Student: An arginine sits beside a patch of leucines on our target, a phage gp6-like head-tail connector protein. How does this 71-residue minibinder meet it?

Target: MEKSVLPLLKARLGISTDVRDPLLNAIISGIGSDCENTYGITLEEGKPEHILFVLDWATWKYQHPEDGTTPRSIQFRLKNLIIGKVGVSNEQSDVG

Starting binder: HEAERAETREMVSTTKKVLALIEEYIAGNQAELPASSDGDVRAEAEREIRNFRHTHRAFMGLLHRLQAALQ

Here is the predicted structure of the unmutated complex.
């Protein structure tokens, strides 16, 4: 996840150096852990919806480091990931 | 170097997929703007479009840098 997300996150934030990479990776990793531990979702880097979701959340966390809340747009997307089929592994959706 | 080029090619593919998804989200929000929306719903959709367009510009820049790195 970090490998695909970090370059995109840096582009979104306008960061061109490597100095903040450890911080950004920690934020990305923390989001992944929150998804698994709190919501039971495993994020997949091959899924662009997961990538964009992590990017939006990581951007928020980077810009609001003291804020422990999650904005409604992120909550809505998280809810869609839980209810929707992004990263579906056991469901047969491709057959008639 | 060849391993790095393969990773760069994968990142190009990923970036293009994310850009396509952003374009879909922009179009979806624009379709919800027509005159029947109340002010709060309209303002939220316009804010989402601005956010997605900002992200789209940034990722186009990344895509160009990645493609240049493959030269």
């Amino acid at each position: 996840m970090e490998k695909s997300v970090l370059p995109l996150l840096k582009a979104r934030l306008g960061i061109s150096t490597d100095v903040r990479d450890p911080l950004l990776n920690a934020i990305i990793s923390g989001i992944g852990s929150d998804c698994e531990n709190t919501y039971g979702i495993t994020l997949e880097e091959g899924k662009p919806e997961h990538i964009l979701f992590v990017l939006d959340w990581a951007t928020w966390k980077y810009q609001h480091p003291e804020d422990g809340t999650t904005p409604r747009s992120i909550q809505f997307r998280l809810k869609n990931l839980i209810i929707g089929k992004v990263g579906v592994s056991n469901e047969q959706s491709d057959v008639g | 170097h060849e391993a790095e080029r393969a990773e760069t090619r994968e990142m190009v593919s990923t970036t293009k997929k994310v850009l396509a998804l952003i374009e879909e989200y922009i179009a979806g929000n624009q379709a919800e703007l027509p005159a029947s929306s109340d002010g709060d719903v309209r303002a939220e959709a316009e804010r989402e479009i601005r956010n997605f367009r900002h992200t789209h510009r940034a990722f186009m820049g990344l895509l160009h840098r990645l493609q240049a790195a493959l030269q």

Tutor: All the structures and binding outcomes here are computed predictions, with none measured. That arginine is the target's R12, and it hydrogen-bonds to T55 on the binder's second helix. Further along that helix, F59 and L62 lie against the target's L8 and A11. The binder's first helix stretches from the target's S4 and P7 across to P48 and L52.

Student: Is it true that V18D in the binder would leave binding unaffected?

Tutor: No, predicted binding drops sharply. V18, on the first helix, nestles against the target's P48, I51 and L52, and with aspartate there the complex has no reliable arrangement. Burying a charge among nonpolar side chains is probably too costly.

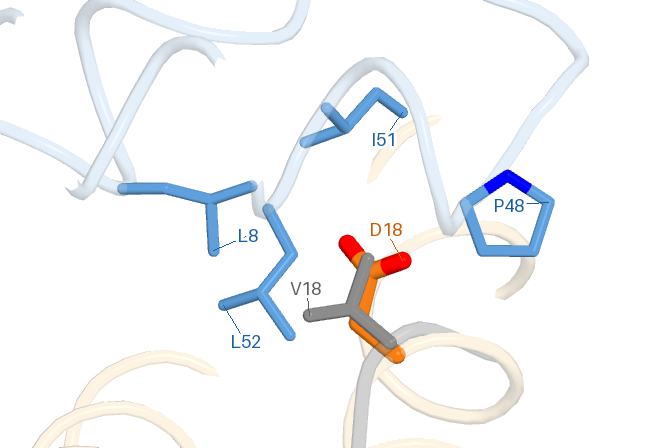
V18D laid onto the earlier design's pose, with the old side chain gray, the new one orange and target residues L8, P48, I51 and L52 blue. These views use one predicted model apiece and draw its polar contacts as dashes; a bond that most other predictions lack is treated as absent in the text.

Student: Could you say whether T55G is a favorable change?

Tutor: No, it is predicted to be very unfavorable. T55 rests against the target's R12 as well as hydrogen-bonding to it, and the glycine variant cannot be placed with confidence. Glycine has no side chain to offer the arginine, and it may also loosen the helix.

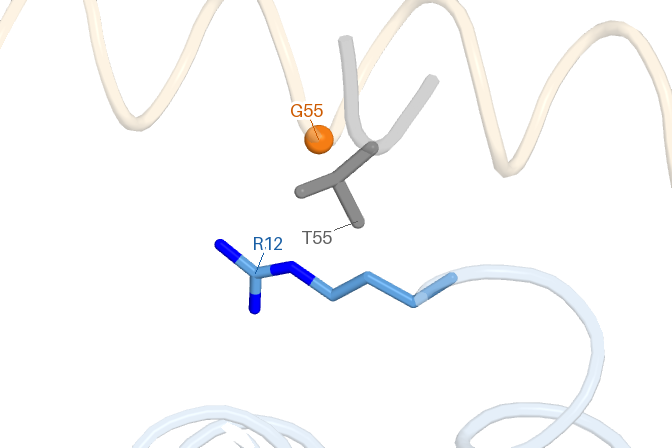
T55G beside the target's R12.

Student: How does binding shift, if at all, with L62H?

Tutor: It doesn't shift appreciably in the prediction. Leucine touches the target's P7, L8 and A11, while histidine keeps only A11. That packing seems dispensable, and the starting binder remains the best design so far.

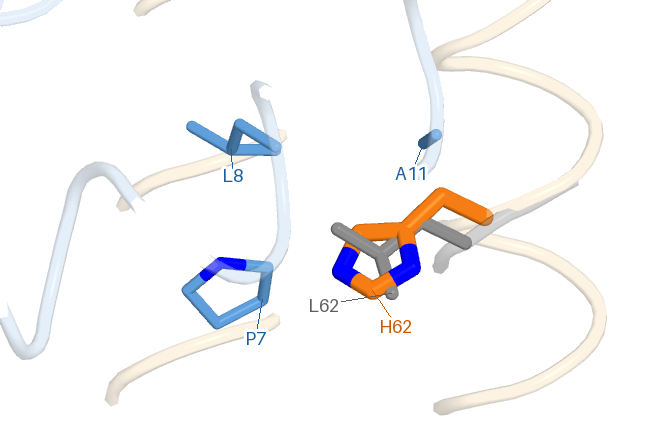
L62H with target residues P7, L8 and A11.

Student: Is binding lost with F59L?

Tutor: No, a large gain is predicted, and this becomes the best design so far. Phenylalanine contacts the target's L8, A11 and L55, whereas leucine touches just L8. Reduced contact does not itself explain a gain, but the smaller side chain may let the helix seat more comfortably while staying nonpolar.

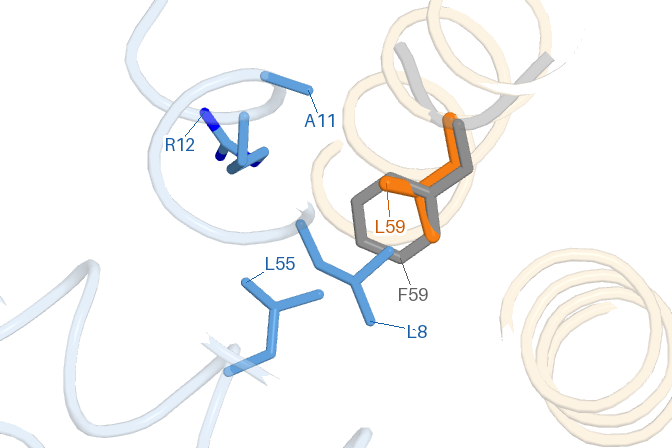
F59L among target residues L8, A11, R12 and L55.

Student: With F59L carried forward, would A58K leave binding unaffected?

Tutor: Yes, predicted binding is essentially unaffected, so alanine stays. On the second helix, A58 only grazes the target's A11 and R12. Lysine lies against R12, but the binder's M11 loses the target's S4, and its L62 loses P7. These changes may offset each other.

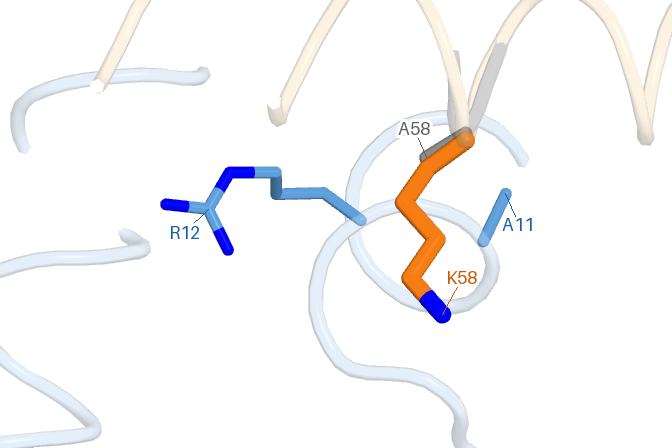
A58K near the target's A11 and R12.

Student: Is M11Y a favorable replacement?

Tutor: It is computed to be neutral and is not kept. M11, on the first helix, touches the target's S4, P7 and L8. Tyrosine meets K3 and P7 and hydrogen-bonds to the K3 backbone, while the binder's V18 takes over from T15 against the target's L8. A new hydrogen bond need not bring a net benefit.

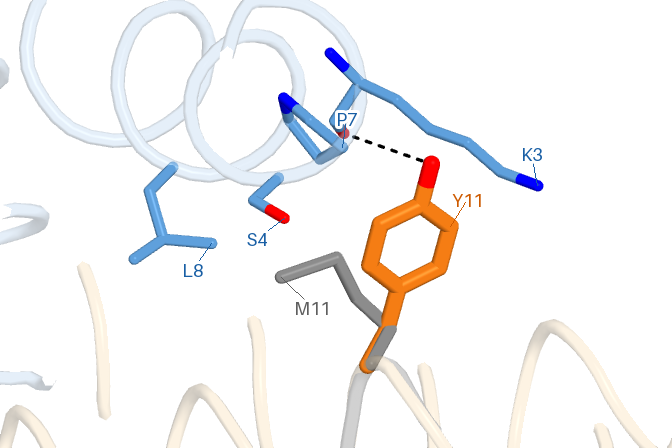
M11Y with target residues K3, S4, P7 and L8.

Student: Can you tell me how binding shifts, if at all, with E32I?

Tutor: It shifts upward in the prediction, so E32I joins F59L in the best design so far. Neither side chain at this first-helix position holds a lasting contact with the target, and the binder's M11 loses touch with the target's S4. The contacts don't explain the gain.

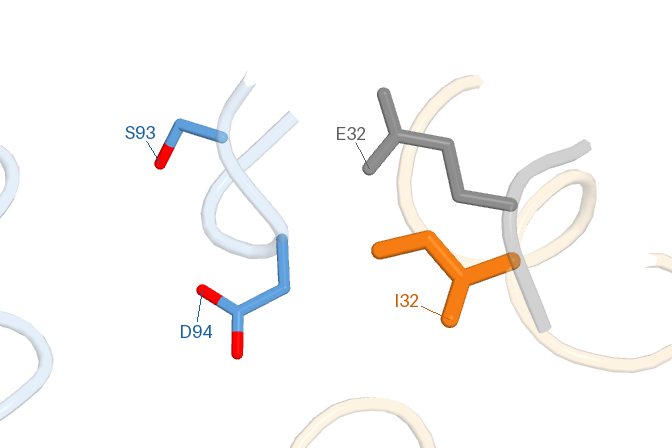
E32I with the target's S93 and D94.

Student: Is binding lost when H1S is added?

Tutor: No, predicted binding improves, and H1S is carried forward too. This residue is in the loop at the start of the binder, where neither histidine nor serine steadily engages the target. Again, the interface offers no clear reason.

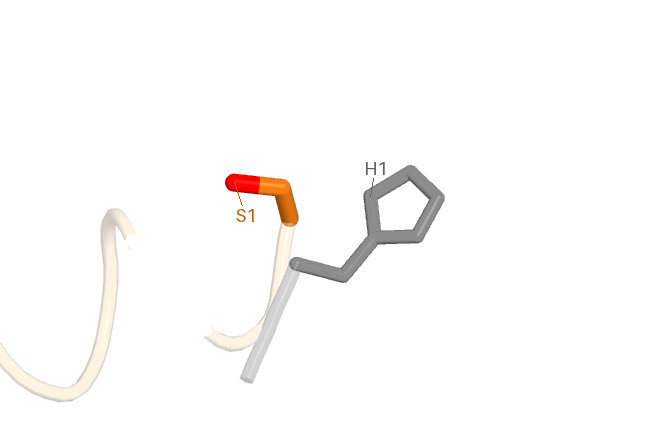
H1S, with no target residue near enough to be drawn.

Student: Is it true that H54E would make no difference?

Tutor: Yes, essentially none is predicted, and histidine stays. H54, on the second helix, leans on the target's R12 and hydrogen-bonds to it. Glutamate keeps the packing and forms a salt bridge, so either seems an adequate polar partner for the arginine.

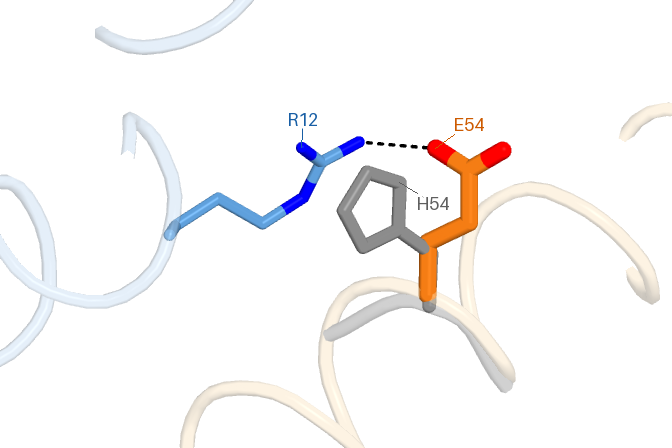
H54E next to the target's R12.

Student: Could you say whether E7K favors binding?

Tutor: It comes out neither favorable nor harmful in the prediction, and is set aside. E7, early in the first helix, lies against the target's K3, whereas lysine finds no steady partner. Like charges may keep the lysines apart, but the lost contact appears to matter little.

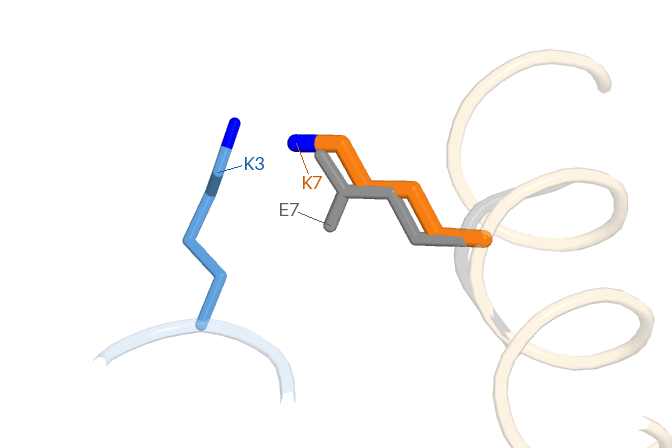
E7K with the target's K3.

Student: Which way does binding shift, if at all, with T55W?

Tutor: Predicted binding shifts downward, so threonine stays. Tryptophan still touches the target's R12 but loses the hydrogen bond to it. It reaches the target's L55 and D56 and hydrogen-bonds to D56, as the binder's N51 now does too. The binder's V18 also replaces T15 against the target's L8. Taken with T55G, this suggests that a compact hydrogen-bonding partner for R12 is worth more here than a wider spread of contacts.

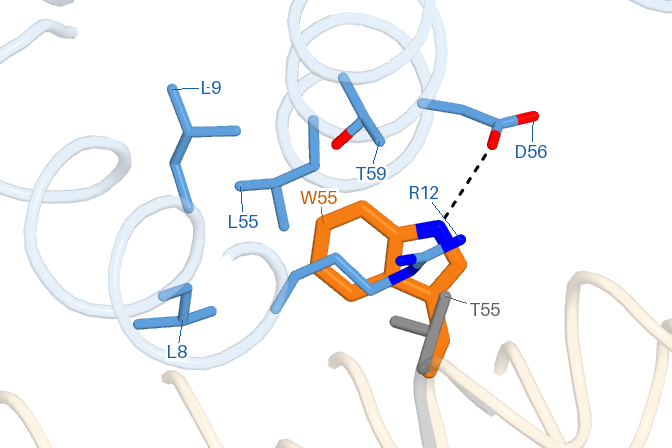
T55W among target residues including L8, R12, L55 and D56.

Student: Is binding lost with M11T?

Tutor: No, it is predicted to be preserved, though the replacement is not kept. Methionine touches the target's P7 and L8, and threonine only P7. The binder's T15 also loses L8, but its V18 picks that up and its T14 reaches the target's I51. As with tyrosine, the neighbors seem able to compensate.

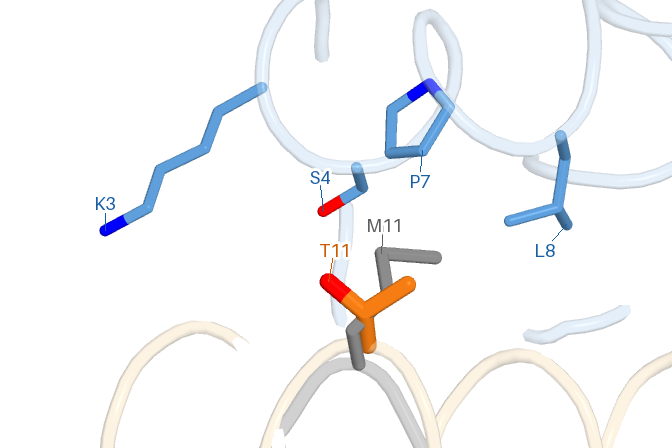
M11T near target residues K3, S4, P7 and L8.

Student: Would F52L leave binding as it is?

Tutor: Yes, modelled binding is about the same, and phenylalanine stays. The binder's F52, on the second helix, only brushes the target's L52, D56 and R77, and leucine makes no lasting contact. The binder's E48 also loses its hydrogen bond to the target's S73 and sits near the similarly charged D56, apparently at little cost.

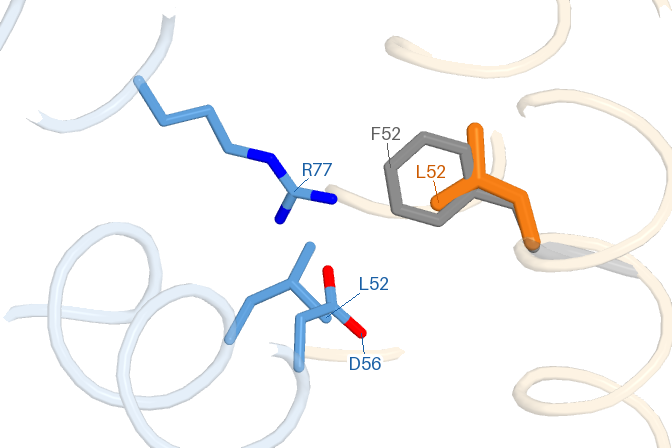
F52L with target residues L52, D56 and R77.

Student: Is L59F a favorable change in the best design so far?

Tutor: No, it is predicted to be strongly unfavorable, so leucine stays. Leucine touches the target's L8, and phenylalanine adds R12 and L55, while the binder's M11 and V18 regain the target's S4 and P48, respectively. However, the binder's N51 and H54 lose their hydrogen bonds to R12, and its E48 loses the bond to the target's S73. The bulky ring may push the second helix out of line with its polar partners, which would also fit the F59L result.

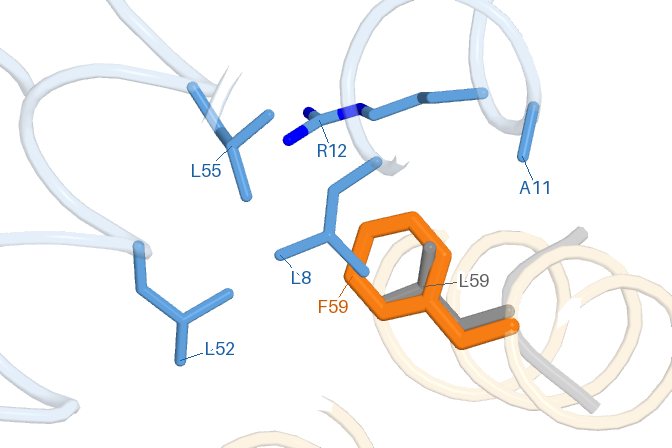
L59F among target residues L8, A11, R12, L52 and L55.

Student: How does binding shift, if at all, with the E48N variant?

Tutor: No real shift is predicted, and glutamate stays. E48, on the second helix, hydrogen-bonds to the target's S73, while asparagine only skims S73 and V95. The binder's I32 and F52 gain contact with the target's V95 and G96, respectively, without evident benefit.

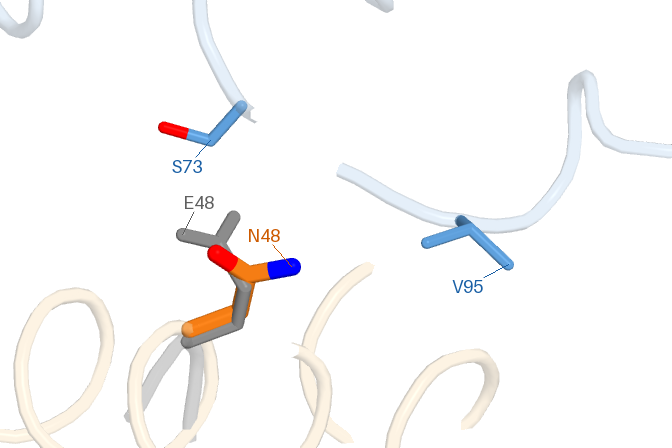
E48N near the target's S73 and V95.

Student: Does E48S cost any binding?

Tutor: No, predicted binding holds, and the best design so far is unchanged. The shorter serine makes only glancing contact with the target's S73 in place of the hydrogen bond. Together with asparagine, it suggests that this bond is optional.

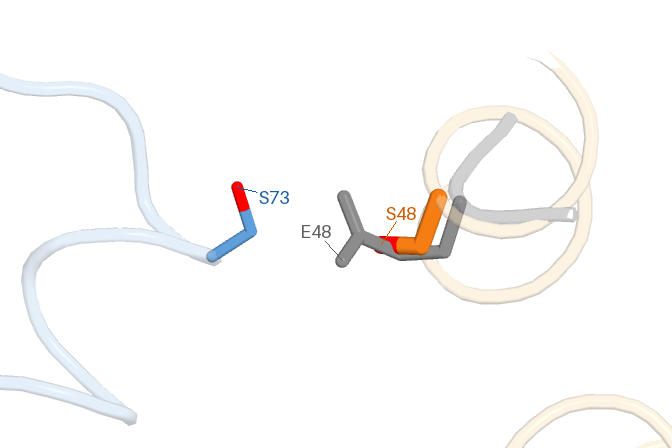
E48S beside the target's S73.

Student: Is it true that F52N would leave binding unaffected?

Tutor: Yes, it is expected to be essentially unaffected, and the replacement is not kept. Asparagine gives up the ring's faint contacts with the target's L52, D56 and R77. As with leucine, there is probably little to lose.

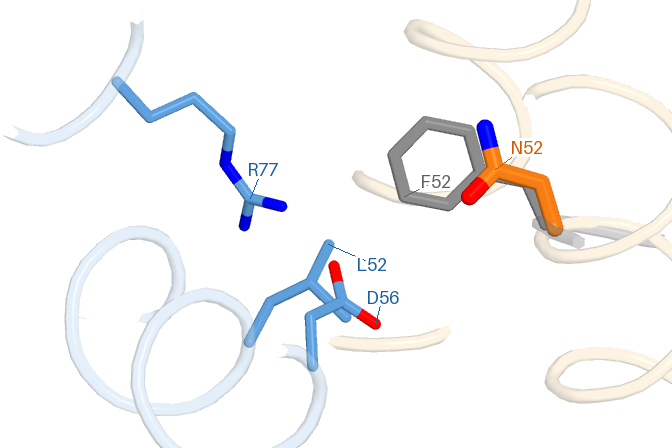
F52N with target residues L52, D56 and R77.

Student: Could you say whether F52Y is favorable?

Tutor: It is neutral in the prediction, so phenylalanine stays. Where phenylalanine hardly reaches, tyrosine settles against the target's L52 and D56 and hydrogen-bonds to D56 and R77. Those bonds may only repay the cost of taking polar groups out of water.

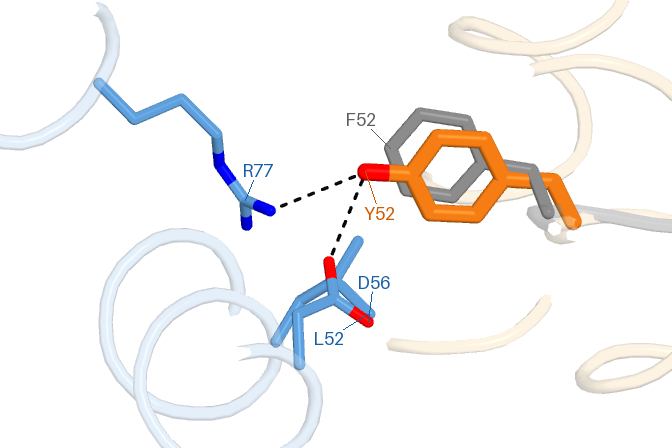
F52Y with target residues L52, D56 and R77.

Student: Which design is best overall?

Tutor: The one carrying H1S/E32I/F59L. It is predicted to bind far better than the starting binder, and its interface is modelled with confidence.

Its sequence is: SEAERAETREMVSTTKKVLALIEEYIAGNQAILPASSDGDVRAEAEREIRNFRHTHRALMGLLHRLQAALQ

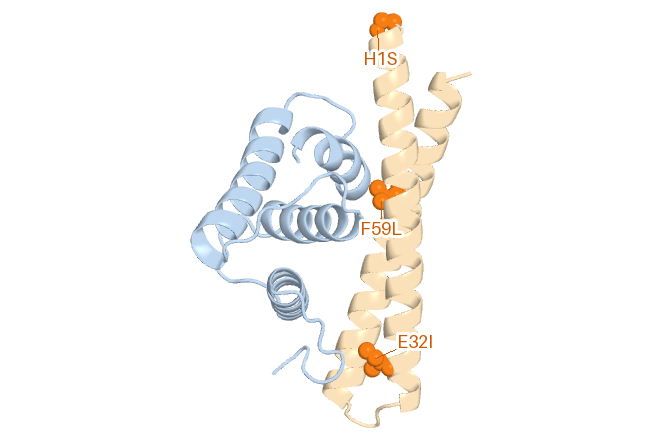
The whole final complex, with the target pale blue, the binder pale orange and side chains that differ from the start as orange spheres.

Student: What does this target want from a binder?

Tutor: The predictions favor nonpolar cover for its leucine patch and polar partners for its arginine. On the binder's first helix, M11 and T15 meet the target's L8, while V18, L21, I22 and Y25 surround the target's L52. On the second, N51, H54 and T55 hydrogen-bond to the target's R12, and L59 and L62 rest on its L8.

The clearest predicted preferences in the binder are a nonpolar side chain such as valine at 18, a compact hydrogen-bonding one such as threonine at 55, and leucine at 59. Serine at 1 and isoleucine at 32 are also favored, for reasons the contacts don't reveal. Binder positions 7, 11, 48, 52, 54, 58 and 62 tolerate the replacements tried, even when a hydrogen bond or salt bridge is added or a contact disappears. The predictions argue against a buried charge at 18, glycine or tryptophan at 55, and phenylalanine at 59, even though those larger rings touch more of the target.